Nanobody design against a Bacteroidia stress-response A/B barrel domain-containing protein

Target sequence: MKNAPSDVLVHHVYFWLHEPDSPDAREQMQRALEELSTIETIRYAHLGVPAATESRDVVDHSYTYSLMLFFDSKEDQDSYQIDSQHLQFVEENQHLWERVIVYDSVKW

Starting nanobody, numbered sequentially along the chain: EVQLVESGGGQVETGGSLRLSCQASGSTSSINLMAWFRQRPGKEREFVATILISNGYTTYGSSVKGRFTISRDNAKSTVYLQMNSLKPEDTAVYYCYAMVGLYESWGQGTQVTVSS

Structure prediction before any mutation:
């Protein structure tokens, strides 16, 4: 079992696009998420789509993109939040999504 | 919904100072951060300064660091940009910005002109 820093913060974001079947919207969103993931304070990033797991009442496959970011601390996430690349991400791409949900968590 | 109103722009000589204000109204408790951007003549809009509302963390563009200070008054839902040691290249329209969740709101802009 790997040792993780005790202050690790997981920032998990789910996006629902206005036009989830639009190839242009998907291309722009994927490029934007890739660029966003280069922000220096991000320890690890997973960029995803709904996995092809079985449909069950507790499984929500309805989102378009998943962004999961690991930070070594809340301070690193705060720095990410005010980073100019993060502001640019929102400015250039907010028209793509109709719904966003964020789950932030830390180790118990 | 958040609305932003800038004030404090104007004309000033090189080496002078100005203080810009941006007052937020509407659903202001939902604001994550506020920022200033500027658009110099013939240039694209560029980042100037950001303040994270929850803890006051700030970040500055390299061309203004050490000369400009962003600050806030949470009771009035207002942020300020103190601009010192102004140079002609600081001439621009300055825009207030707020991030609410993963959405943005912009002010109308205020002109700052620095004469040599």

All structures and outcomes here are computational predictions, and none comes from an assay.

Step 1. I51M in CDR2 and M99I in CDR3 together gave a poorer predicted binder than the starting design, which was retained. The binder's I51 had made no consistent contact with the target, while its M99 had rested against the helical target residues H86, L87 and V90. The mutant could not be placed reliably on the target, so there were no new contacts to explain the result.

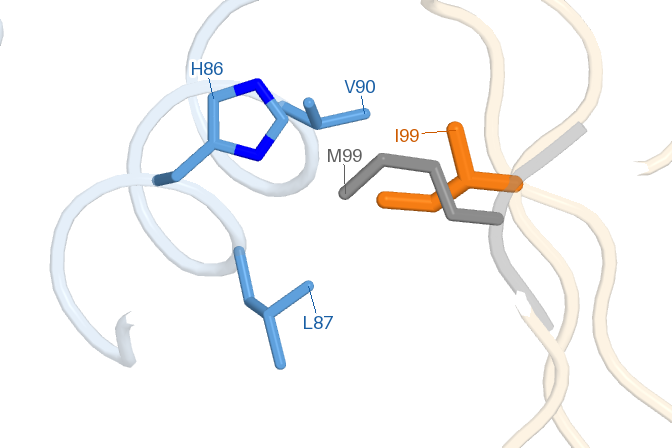
The M99I site beside target H86, L87 and V90, with the old side chain gray, the new one orange and target residues blue, as in all close-ups. Each close-up shows one of several predicted models, with close polar atoms joined by dashes; the description keeps to bonds found in a majority of the models.

Step 2. Y57W in CDR2 made a better predicted binder and was carried forward. The tyrosine had lain against target D78 and I82, whereas the tryptophan covered E75, D78 and S79, farther toward the start of that helix. Its larger ring system probably suited this polar stretch by offering a broad, flat face for the side chains to lie against.

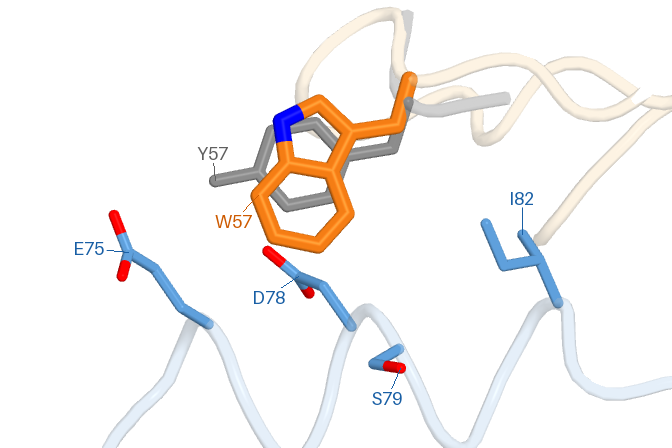
Y57W with target E75, D78, S79 and I82.

Step 3. With M99L and Y103F, both in CDR3, the design was a poorer predicted binder, and neither was kept. Methionine at 99 had reached target H86, L87 and V90, but leucine reached only V90. Position 103 stayed against target W97 with either ring. The shorter, branched leucine may have been unable to follow the helix surface, although the mutations were not tested separately.

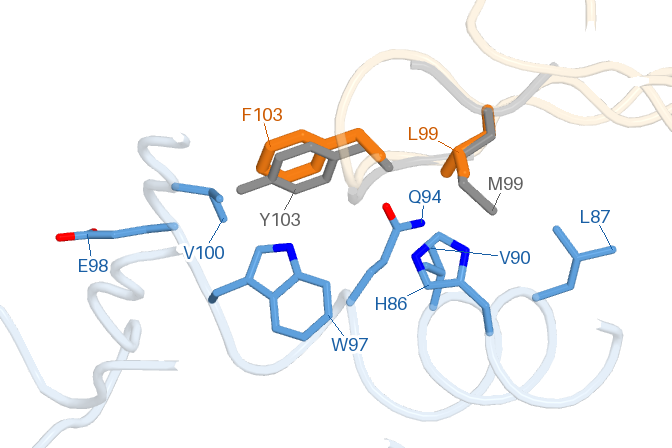
Y103F and M99L with target H86, L87, V90, Q94, W97 and V100.

Step 4. The CDR3 pair L102Y and Y103F produced a better predicted binder, which became the best design so far. The binder's L102 had touched target F15, W97 and V100 and made a backbone hydrogen bond to W97. Tyrosine preserved all of this, extended to target V13, F89 and V102, and hydrogen-bonded to H11 and Y80. The binder's F103 added target V100 to its contact with W97, and its N32 gained a hydrogen bond to Q81. Tyrosine appeared to fill a hydrophobic pocket between the target's strands and helices while finding polar partners for its hydroxyl, but the gain belonged to the pair.

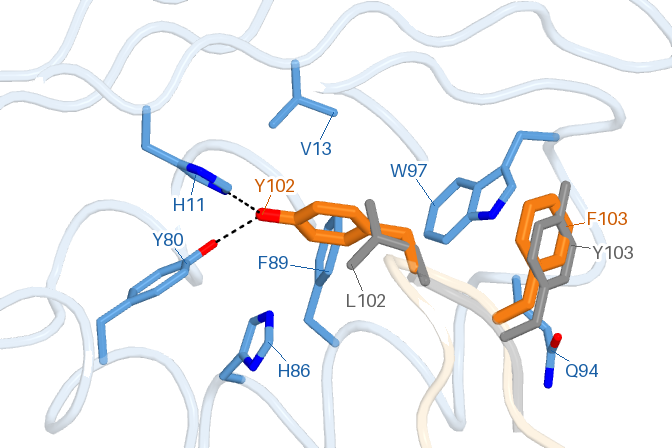
L102Y and Y103F with target H11, V13, Y80, H86, F89, Q94 and W97.

Step 5. T58S in CDR2 left an equally good predicted binder and was not adopted. Threonine and serine both only grazed target I82, so the lost methyl group probably had little to do at the interface.

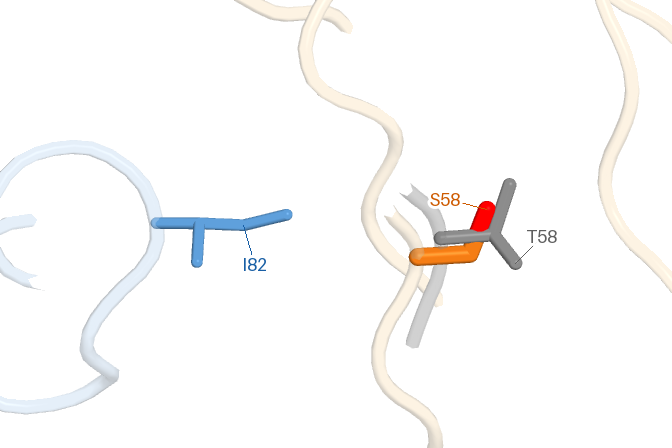
T58S with target I82.

Step 6. Combining L52T in CDR2 with Y102W in CDR3 gave a much poorer predicted binder, and the best design so far stood. The binder's L52 had leaned on target D78, and its Y102 had occupied the pocket and bonded to H11 and Y80. No dependable binding arrangement emerged for the mutant, leaving it unclear whether the smaller residue at 52, the larger one at 102 or both were responsible.

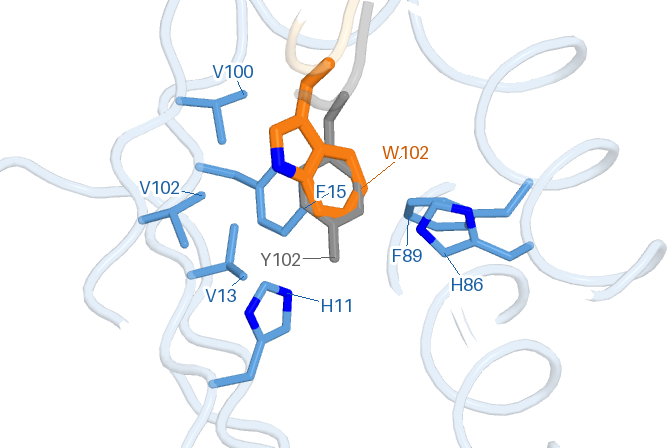
The Y102W site with target H11, V13, F15, H86, F89, V100 and V102.

Step 7. L33I in CDR1 with Y102L in CDR3 resulted in a poorer predicted binder and was dropped. Position 33 only skimmed target Q81, I82 and L87, before and after. Leucine at 102 retained target F15, W97 and V100 and the backbone bond, but lost V13, F89, V102 and the hydrogen bonds to H11 and Y80. The binder's F103 also left target V100, while its E104 picked up V90. An underfilled pocket was the likeliest explanation.

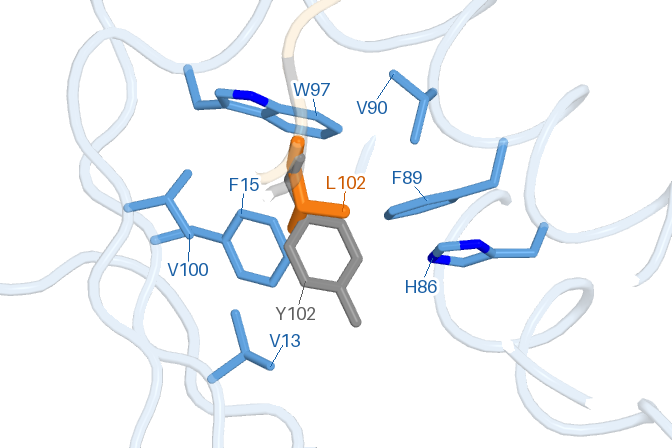
Y102L with target V13, F15, H86, F89, V90, W97 and V100.

Step 8. A design carrying T59K in CDR2 and Y102W in CDR3 was a poorer predicted binder and was set aside. Lysine kept the threonine's contact with target I82 and added a salt bridge to D83. Tryptophan stayed in the pocket and reached target L36, H86 and V90, but gave up V102 and the hydrogen bonds to H11 and Y80. The binder's N32 also lost its bond to target Q81. Extra bulk and a new charge pair apparently did not make up for the lost hydrogen bonds.

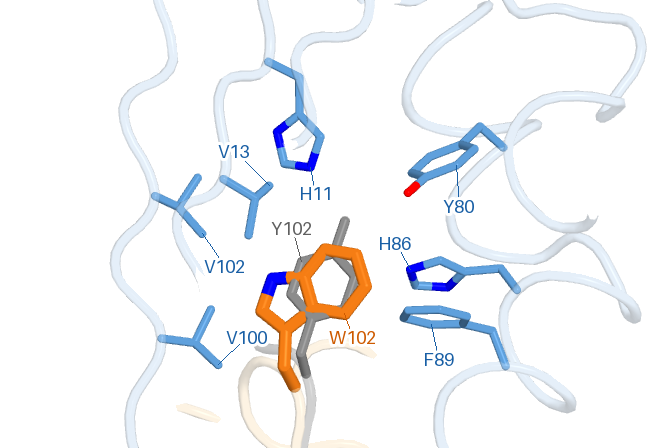
Y102W with target H11, V13, Y80, H86, F89, V100 and V102.

Step 9. L33R in CDR1 and S54T in CDR2 yielded a much poorer predicted binder, so both were discarded. Where leucine had made only glancing contact, arginine lay against target I82 and hydrogen-bonded to the backbone of Q81 and I82. Position 54 remained at the fringe of target K74 and D78, and the binder's Y97 gained contact with L87. These contacts did not explain the decline, though partly burying a charge beside hydrophobic residues can be costly.

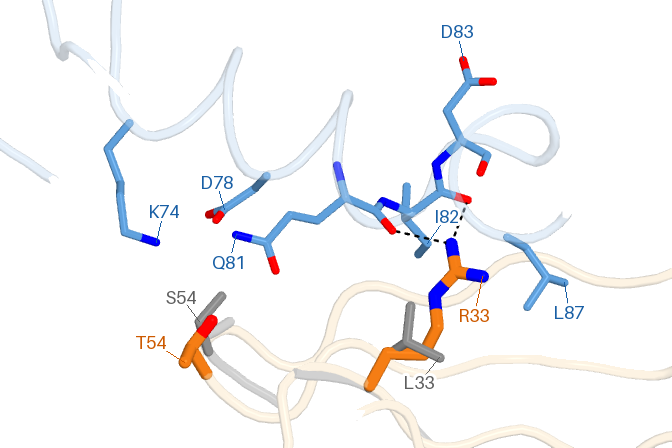
L33R and S54T with target K74, D78, Q81, I82, D83 and L87.

Step 10. N32S in CDR1 plus Y102F in CDR3 made a poorer predicted binder, and the pair was not kept. Serine only brushed target Q81, to which asparagine had hydrogen-bonded. Phenylalanine preserved the tyrosine's hydrophobic contacts and its backbone bond to target W97, but had no hydroxyl for H11 and Y80. This suggested that hydrogen bonding mattered beyond the fit of the ring, without showing which site mattered more.

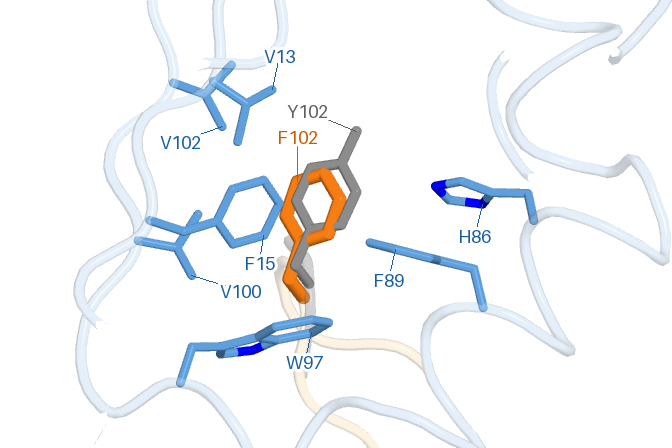
Y102F with target V13, F15, H86, F89, W97, V100 and V102.

Step 11. After T59A in CDR2 and Y102S in CDR3, the design was a much poorer predicted binder and was abandoned. The binder's T59 had touched target I82, and its Y102 had filled the pocket. The mutant's position on the target was too uncertain to read contacts from. Serine has a hydroxyl, but was presumably too short to fill the pocket or reach the tyrosine's partners.

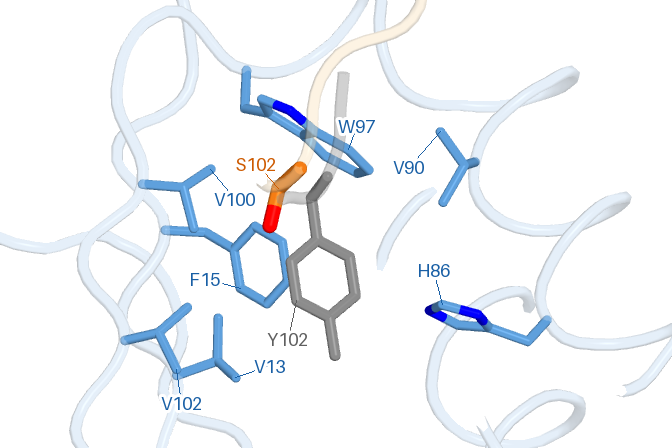
The Y102S site with target V13, F15, H86, V90, W97, V100 and V102.

Step 12. W57Y in CDR2 together with E104H in CDR3 gave a much poorer predicted binder, and neither was adopted. The restored tyrosine touched target I82 instead of E75, D78 and S79, and the binder's L33 also met I82. Histidine kept the backbone bond to target Q94 and lay against V90, E91 and Q94, but lost the glutamate's other hydrogen bond to Q94. Undoing step 2 probably contributed, while the histidine's share could not be separated.

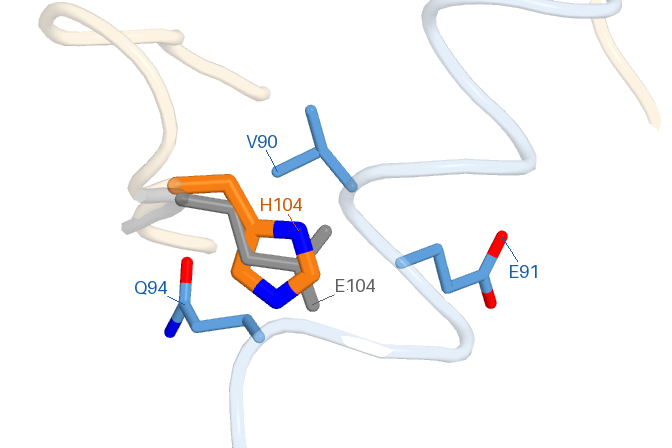
E104H with target V90, E91 and Q94.

Step 13. The CDR2 mutations L52F and S54A led to a much poorer predicted binder and were dropped. Phenylalanine touched target D78 as leucine had, and alanine lost the serine's faint contact with K74 and D78. Elsewhere, the binder's L33 met target Q81, its Y97 met L87, and its framework R45 formed a salt bridge with E91. These scattered gains hinted at a shifted binder but did not account for the outcome.

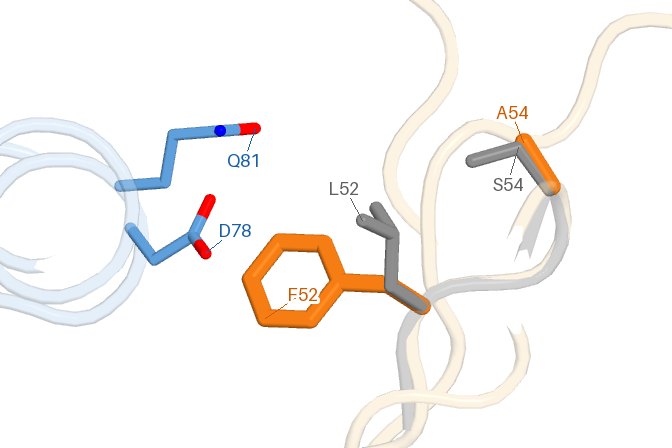
L52F and S54A with target D78 and Q81, the old binder laid onto the new pose.

Step 14. Y97L and E104A, both in CDR3, gave a better predicted binder and were carried forward. The binder's Y97 had hardly reached target V90, whereas leucine settled against L87, a good hydrophobic match. Alanine at 104 gave up the glutamate's side-chain contacts with target Q94 but kept the backbone hydrogen bond. Those side-chain contacts thus seemed dispensable, and removing an acid near target E91 may have helped, though neither mutation was tried alone.

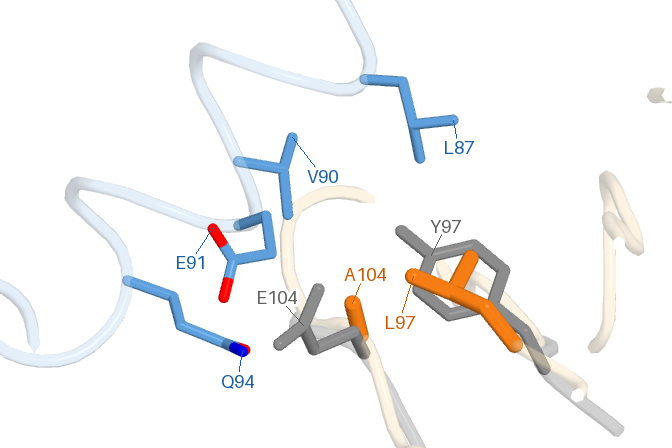
E104A and Y97L with target L87, V90, E91 and Q94.

Step 15. Y102N alone in CDR3 made a much poorer predicted binder, so the tyrosine stayed. Asparagine held only the backbone bond to target W97 and a contact with V100, losing the rest of the pocket and the bonds to H11 and Y80. The binder's N32, F37 and T59 also lost target Q81, L87 and I82, respectively, although its L33 gained L87. This single mutation suggested that the tyrosine anchored the wider interface.

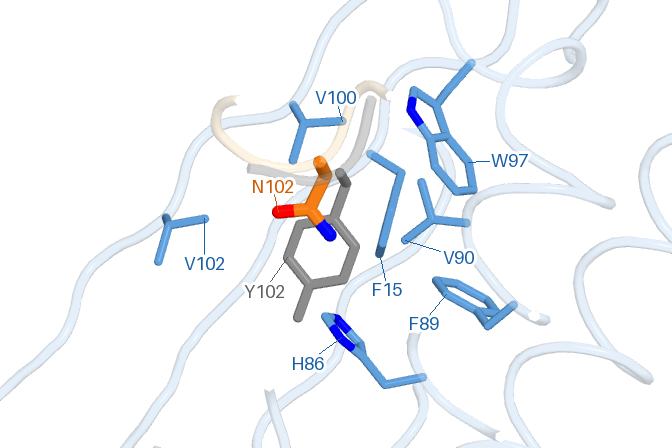
Y102N with target F15, H86, F89, V90, W97, V100 and V102.

Step 16. With L33V in CDR1 and T50A in CDR2, the design was a better predicted binder and became the best design so far. Leucine at 33 had rested on target I82, while the smaller valine fitted against Q81, I82 and L87. Alanine at 50 kept the threonine's contact with I82. The binder's framework F47 gained target S84, and its L97 lost L87. Trimming both side chains may have let the helical surface sit more snugly against the binder.

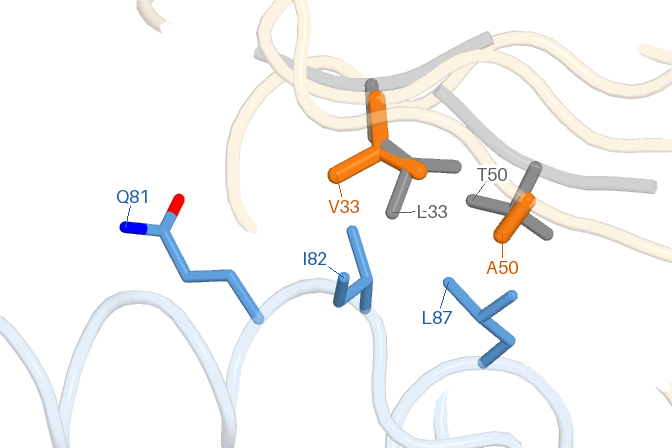
L33V and T50A with target Q81, I82 and L87.

Step 17. T59N in CDR2 produced neither a better nor a poorer predicted binder, and threonine was retained. Asparagine kept the contact with target I82 and added a hydrogen bond to its backbone. That bond may only have replaced one to water, bringing little net benefit.

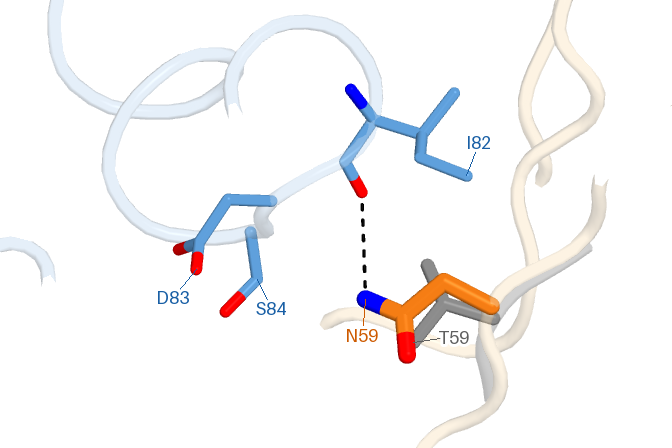
T59N with target I82, D83 and S84.

Step 18. V33S in CDR1 and Y102N in CDR3 resulted in a poorer predicted binder and were not kept. Serine only grazed target Q81, I82 and L87, where valine had fitted closely. Asparagine retained target W97, V100 and the backbone bond, but again lost the rest of the pocket. The binder's F103 traded target V100 for Q94, its L52 lost Q81, and its W106 gained a hydrogen bond to E91. Given step 15, Y102N could have explained the decline, so the effect of V33S remained uncertain.

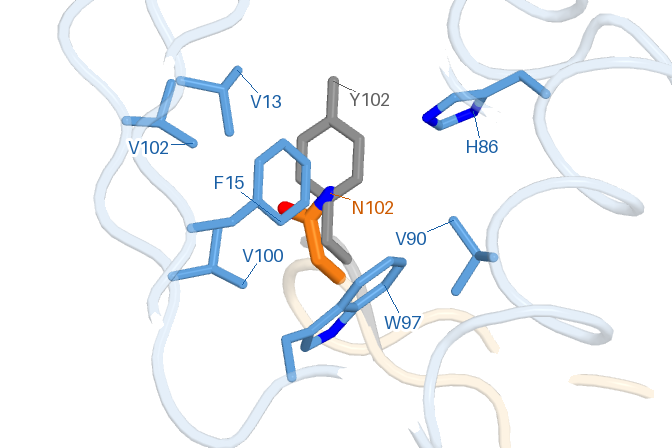
Y102N with target V13, F15, H86, V90, W97, V100 and V102.

Step 19. N32H in CDR1 gave a comparable predicted binder and was not adopted. Histidine hydrogen-bonded to target Q81 as asparagine had and also lay against it, while the binder's L52 lost its contact with Q81. Either polar side chain seemed able to serve here.

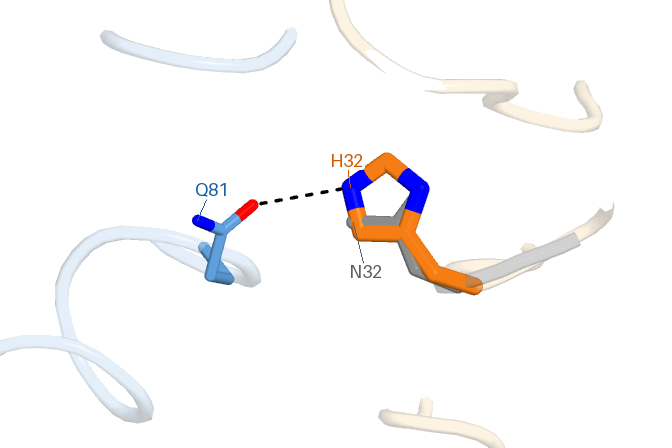
N32H with target Q81.

The best design overall came from step 16 and carried L33V, T50A, Y57W, Y97L, L102Y, Y103F and E104A. It was a much better predicted binder than the starting nanobody, with a confidently modelled interface.

Final sequence: EVQLVESGGGQVETGGSLRLSCQASGSTSSINVMAWFRQRPGKEREFVAAILISNGWTTYGSSVKGRFTISRDNAKSTVYLQMNSLKPEDTAVYYCLAMVGYFASWGQGTQVTVSS

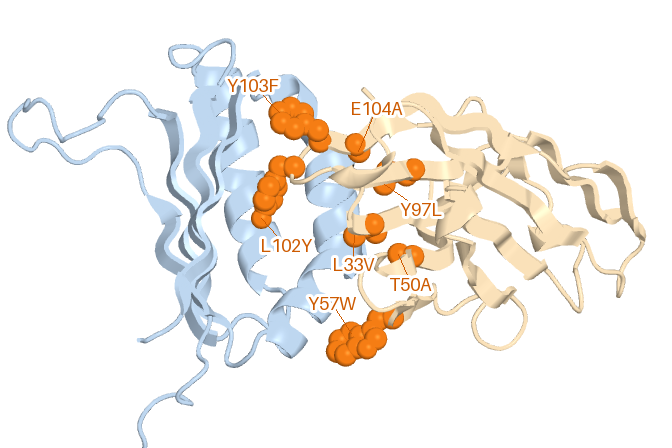
The final complex, with the target pale blue, the binder pale orange and the side chains that differ from the start as orange spheres.

Above all, the predictions favored tyrosine at binder position 102. Its ring filled the pocket formed by target V13, F15, F89, V90, W97, V100 and V102, its hydroxyl reached H11 and Y80, and its backbone bonded to W97. Nearby, the favored design had an aromatic residue at 103 against target W97 and V100, a flexible methionine at 99 against L87 and V90, and just an alanine at 104, whose backbone bonded to Q94.

Along the target's helices, the predictions favored tryptophan at binder position 57 over E75, D78 and S79, and the small hydrophobic pair V33 and A50 against I82. The binder's L52 and T59 also met I82, while its framework F37 and F47 covered L87. Polar side chains at binder positions 32 and 55 supplied hydrogen bonds to target Q81 and D78.

The predictions argued most clearly against a small polar residue at binder position 102, and every design with another replacement for that tyrosine also fared worse. Arginine at 33, leucine or isoleucine at 99, and threonine or phenylalanine at 52 appeared only in poorer predicted binders, though always alongside a second mutation. Added hydrogen bonds or salt bridges outside the pocket were not in themselves enough to improve predicted binding.